Engineer: The target is a BON domain-containing protein: MMTHESGKDPRSASRSKDREDLAQCIEGYIERRASGRIRDLHVVCSEDKIILQGRSRTYHAKQLAQEAALDLTDGHSLLANQIVVC

The starting design is a 93-residue minibinder: SNMIVKLLIGYKDLFKEVKAEAKKQGSDAADFADKLIKLVEKLEKLDDDDNSEEIKGIVKDAIKTLKDLLKATKKLPPAQQEEVKHMVKFLAP

Structure prediction before any mutation:
Amino acid sequence: MMTHESGKDPRSASRSKDREDLAQCIEGYIERRASGRIRDLHVVCSEDKIILQGRSRTYHAKQLAQEAALDLTDGHSLLANQIVVC
Amino acid sequence: SNMIVKLLIGYKDLFKEVKAEAKKQGSDAADFADKLIKLVEKLEKLDDDDNSEEIKGIVKDAIKTLKDLLKATKKLPPAQQEEVKHMVKFLAP
């Protein structure tokens, strides 16, 4: 039996997993550049959009996270910075 | 695209931290981290317009070195292990 027995649609699952792995790399990168100041940092990657989510006590940390994401994407993707300063 | 190159360059500070920690422990990870730093420094000097084949070769070498580093990270802080793991998973699916 040629197995798809892993139980996954290889095409759909593979592209979704690639975006999730990229999002994890971007999260780690941002966490390093903002010195861990973004609480509940979460990055969502789609084909043409990157969304930053989380909470920060300062606008400076929110801006550091945005600058880090812009550096990585080189303006290739639309960036939505949804980090809340509270 | 240049995203892989930017990720590698952006993680240079991680590789320096990994090298420092691994040297304290006498771990083989120090040599792999040092190689990554040198590969990144080559990438920083290259103009993307004129050096496409060389950049591809350096990226290939960096991915291979990241895999070797991941195997050697067991004594490193968990956060460093996770960052290397995510890079390997993304770059070498």

How does it sit?

Analyst: The structures and binding changes here are all computed, with none measured at the bench. Binder helices 1 and 4 lie against a mostly helical target surface. On helix 1, M3, K6 and L7 cover target L22, C25 and L72 to D74. Binder Y11 lies on target Y29, while L14 and E17 meet target R32. On helix 4, E83 forms a salt bridge with R32, H86 rests on target Q24, K89 sits near target K17, and F90 packs against target D21, L22 and C25. This design is our first baseline.

Engineer: Is F90L likely to strengthen binding?

Analyst: No, it is predicted to weaken it. The mutant has no reliable placement on the target, so its contacts are unknown. Leucine is still hydrophobic, but may be too small to cover D21, L22 and C25 as the ring does.

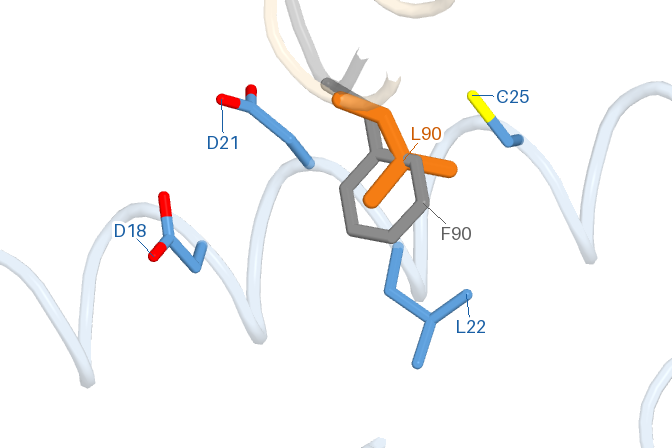
F90L beside target D21, L22 and C25, with the old side chain gray, the new one orange and target residues blue. Each close-up shows one of several predicted models, with close polar atoms joined by dashes; the text follows the consensus of the predictions, so the two can differ.

Engineer: If the baseline acquires L14P, which way does binding move?

Analyst: Sharply downward, by prediction. L14 lies against target R32, and the mutant's position becomes uncertain. Proline lacks the backbone NH that a helix needs, so it probably distorts helix 1 as well.

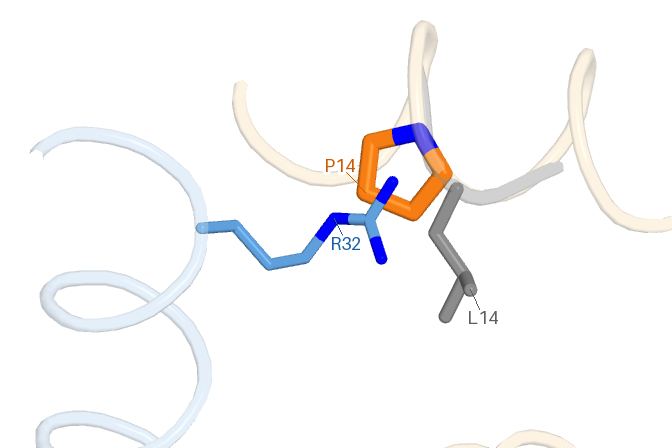
L14P laid onto the earlier design's pose, near target R32.

Engineer: Suppose we introduce E83I+F90L. What happens?

Analyst: Predicted binding falls steeply, with no dependable pose. Isoleucine cannot keep E83's salt bridge to target R32. The pair fares worse than F90L alone, suggesting an added cost from E83I, at least in this combination.

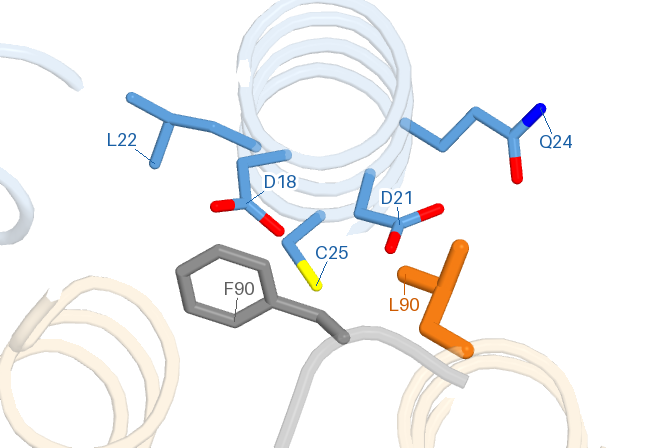
The pair's F90L mutation, near target D21, L22 and C25.

Engineer: Tell me plainly, does K89I help or harm?

Analyst: It harms predicted binding badly, and the complex becomes uncertain. Removing a positive charge beside target K17 might seem useful, but target D21 is also close. A branched hydrocarbon probably suits these charged neighbours poorly.

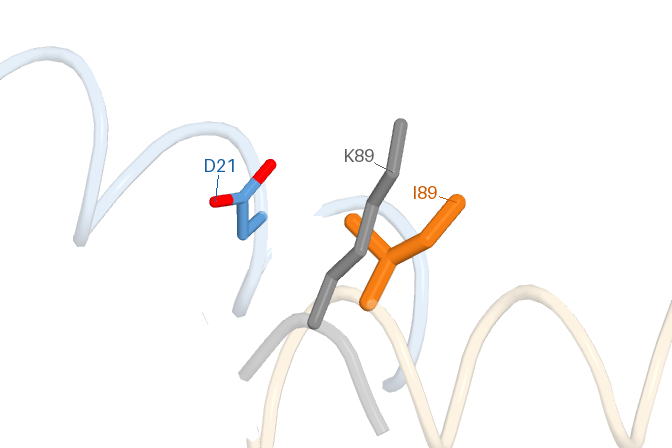
K89I beside target D21.

Engineer: Up, down or flat after E83N+K89S?

Analyst: About flat in the prediction, so the baseline stays. N83 gives up the salt bridge and only grazes target G28 and R32. S89 replaces the like-charge encounter with hydrogen bonds to target K17 and D21. A loss and a gain may cancel, but the effects cannot be separated.

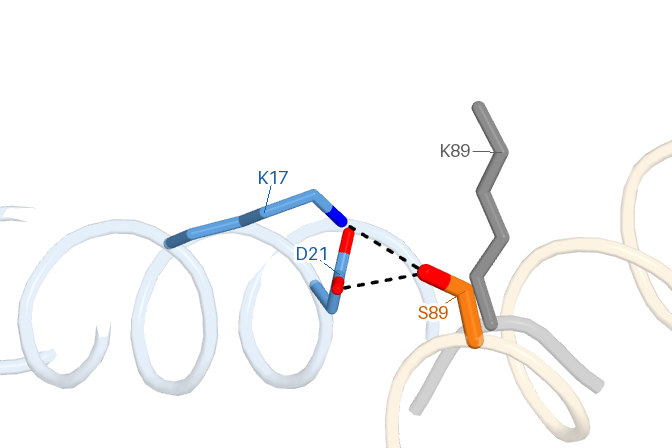
The pair's K89S mutation, with target K17 and D21.

Engineer: Does H86Y undermine what the baseline does well?

Analyst: Yes, binding is expected to weaken. Both histidine and tyrosine rest on target Q24, so the contacts do not explain the drop. The larger ring may fit less comfortably.

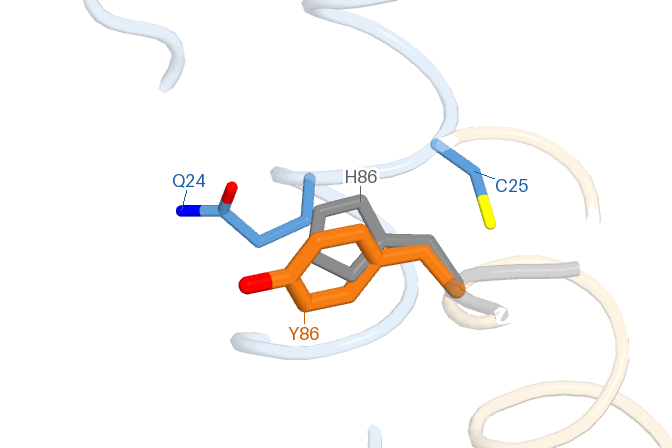
H86Y near target Q24 and C25.

Engineer: Would F90K strengthen binding?

Analyst: No, it probably weakens it greatly, and no trustworthy pose emerges. Lysine could in principle pair with target D21, but it offers L22 and C25 a thin, charged chain in place of a broad hydrophobic face.

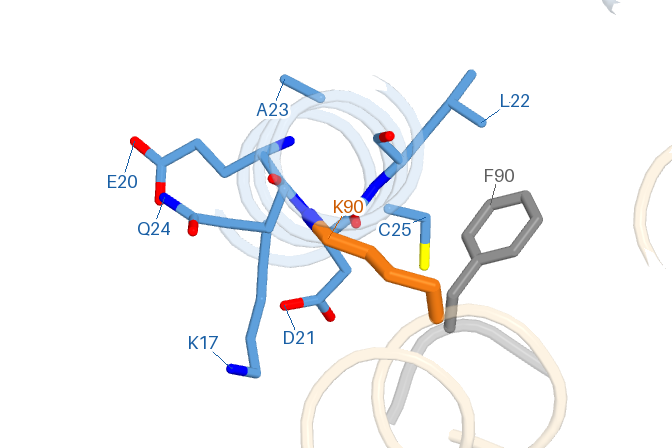
F90K laid onto the earlier design's pose, near target D21, L22 and C25.

Engineer: Imagine the baseline with K6F. Where does binding go?

Analyst: Far downward, most likely, with the binder's placement unresolved. K6 lies against target L72 and D74. Lysine can offer its carbon chain to the leucine and its charge to acidic neighbours, whereas phenylalanine presumably serves only the first role.

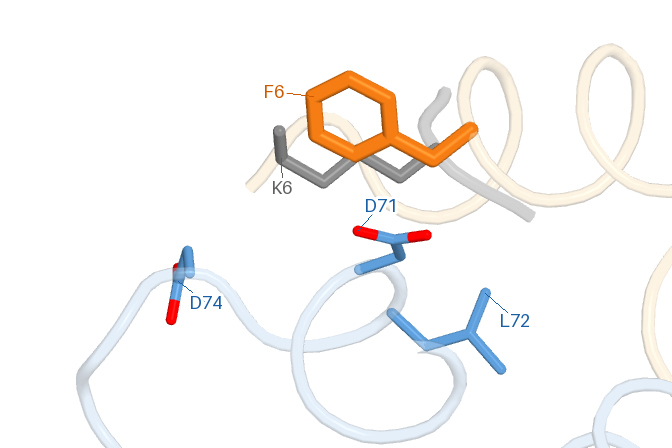
K6F near target D71, L72 and D74.

Engineer: What happens if we introduce E83D?

Analyst: Predicted binding stays put, and so does the baseline. The shorter aspartate stops packing against target R32 but keeps the salt bridge, suggesting that exact length matters little here.

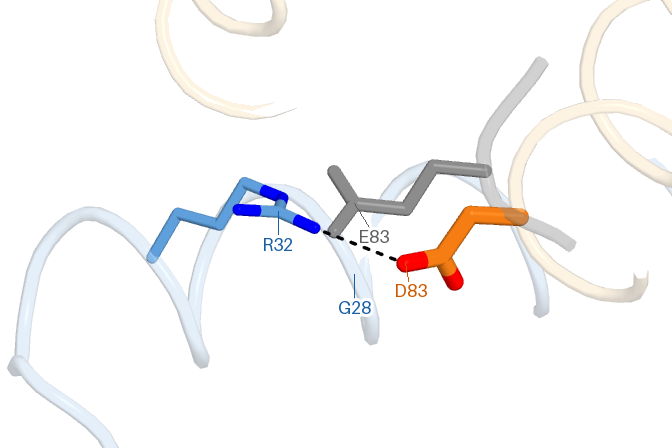
E83D near target G28 and R32.

Engineer: Does F90Q help or harm?

Analyst: It does heavy harm in the prediction, leaving no credible pose. Glutamine is polar but uncharged, so lysine's charge is unlikely to be the whole problem at 90. With leucine costing less than either, target L22 and C25 appear to favor a hydrophobic partner, preferably a large one.

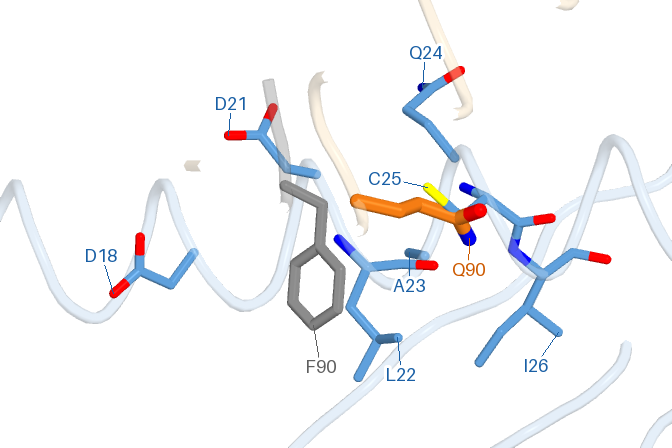
F90Q laid onto the earlier design's pose, near target D21, L22 and C25.

Engineer: Binding after K89R: up, down or flat?

Analyst: Up, by prediction. Arginine still sits near the positive target K17, but also packs against target D21 and forms a salt bridge with it. Binder H86 gains a hydrogen bond to D21 too. Arginine's longer reach and broad charged tip probably make the difference. This mutant becomes the baseline.

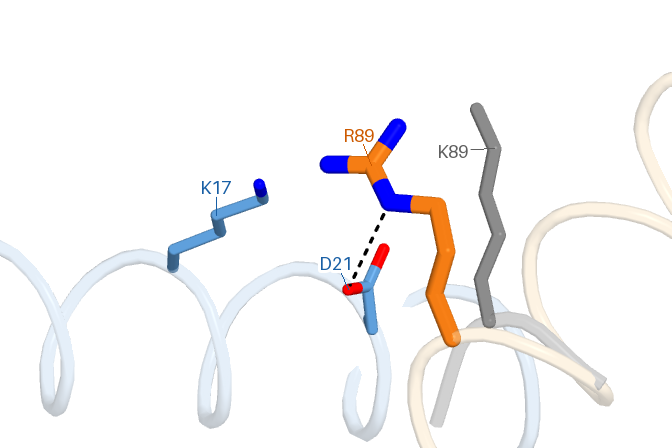
K89R with target K17 and D21.

Engineer: Does Y11M undermine that baseline?

Analyst: No, it builds on it, with stronger predicted binding. Y11 hydrogen-bonds to the backbone of target C25 and lies against G28 and Y29. M11 gives up that bond and contacts G28 and R32, while binder L7 loses touch with target Y29 and L72. Those losses make the gain hard to explain, though flexible methionine may settle better over the small glycine. Y11M joins the baseline.

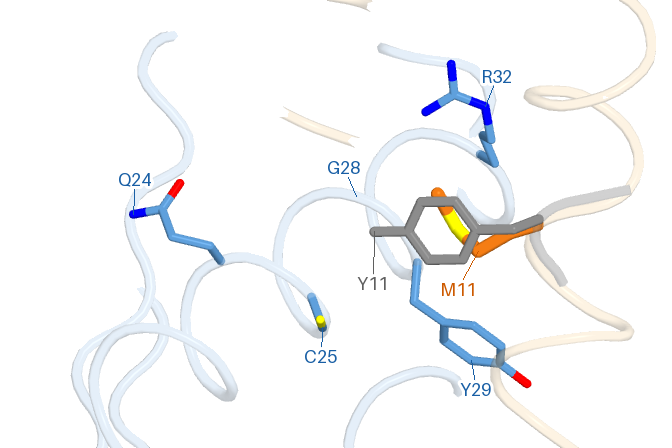
Y11M near target C25, G28, Y29 and R32.

Engineer: Is D50P+A79K likely to strengthen binding?

Analyst: Yes, likely. Binder position 50 is in a loop and has no lasting target contact before or after. A79 has none either, but K79 forms a salt bridge with target E31, and binder D13 now rests against target R32. The bridge is a plausible cause, though proline might also stiffen the loop, and neither mutation appears alone. Both enter the baseline.

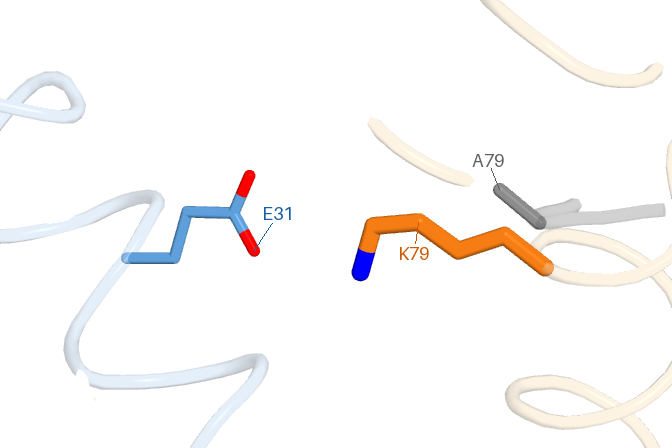
The pair's A79K mutation, with target E31.

Engineer: If that baseline acquires L7K, which way does binding move?

Analyst: Steeply downward, the prediction says, with no settled pose. In this baseline, L7 packs against target C25 and L72. Lysine would push a charge into that hydrophobic patch, where losing its surrounding water is probably costly.

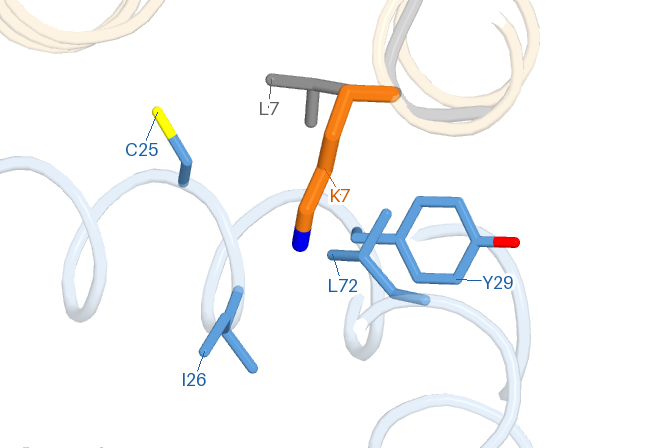
L7K laid onto the earlier design's pose, near target C25, Y29 and L72.

Engineer: Suppose we introduce R89K. What happens to binding?

Analyst: It is predicted to decrease. Lysine remains near target K17 but loses the packing and salt bridge with D21. Binder H86 loses its hydrogen bond to D21, and binder D13 its contact with R32. The reversal supports the idea that positive charge alone cannot stand in for arginine here, and R89 stays.

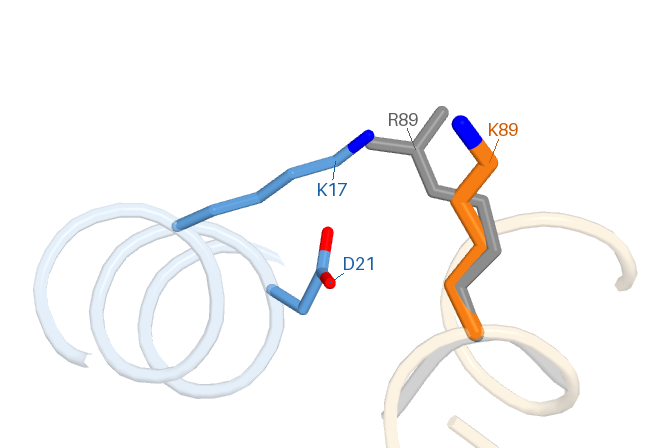
R89K with target K17 and D21, the old binder laid onto the new pose.

Engineer: Plainly, does H86F help or harm?

Analyst: It harms modelled binding severely. Phenylalanine still rests on target Q24 but cannot hydrogen-bond to D21, and binder D13 loses its contact with R32. The missing bond may contribute, but tyrosine also fares worse in a baseline without it, so histidine's compact size may matter too.

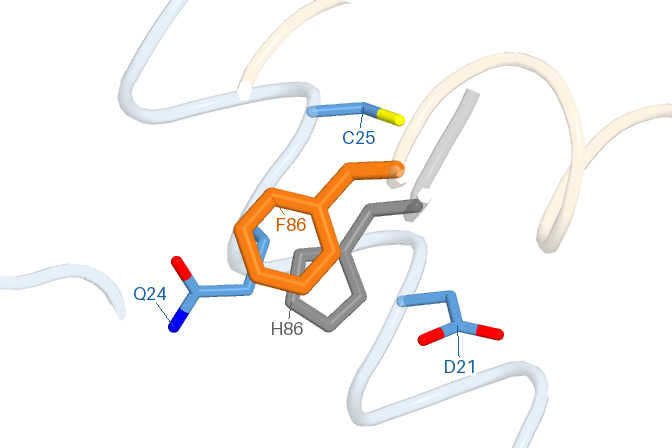
H86F near target D21, Q24 and C25.

Engineer: Which design comes out best overall?

Analyst: The one carrying Y11M+D50P+A79K+K89R. Its interface is confidently modelled, and its predicted binding is far better than the starting design's.

Its sequence is: SNMIVKLLIGMKDLFKEVKAEAKKQGSDAADFADKLIKLVEKLEKLDDDPNSEEIKGIVKDAIKTLKDLLKATKKLPPKQQEEVKHMVRFLAP

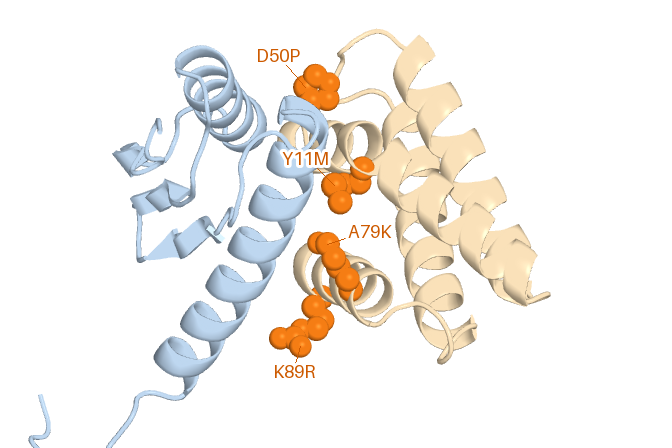
The whole final complex, with the target pale blue, the binder pale orange and the side chains that differ from the start as orange spheres.

Engineer: What does this target want from a binder?

Analyst: The predictions favor a hydrophobic centre ringed by well-matched polar groups. Binder L7 and F90 cover target L22, C25 and L72, with M3 alongside on L72 and T73. Methionine is preferred to tyrosine at 11, against target G28, Y29 and R32.

Around that centre, the predictions favor arginine at 89 and histidine at 86, both engaging target D21. Binder K6 pairs with target D71 and D74 in the final design, and K79 with target E31, although K79's benefit is not separated from P50's. Target R32 meets binder D13, L14, E17 and E83, and aspartate serves about as well at 83.

They argue against lysine at 7, smaller or polar residues at 90, proline at 14 in helix 1, larger rings at 86, and purely hydrophobic replacements at 6 or 89, where the target presents charges.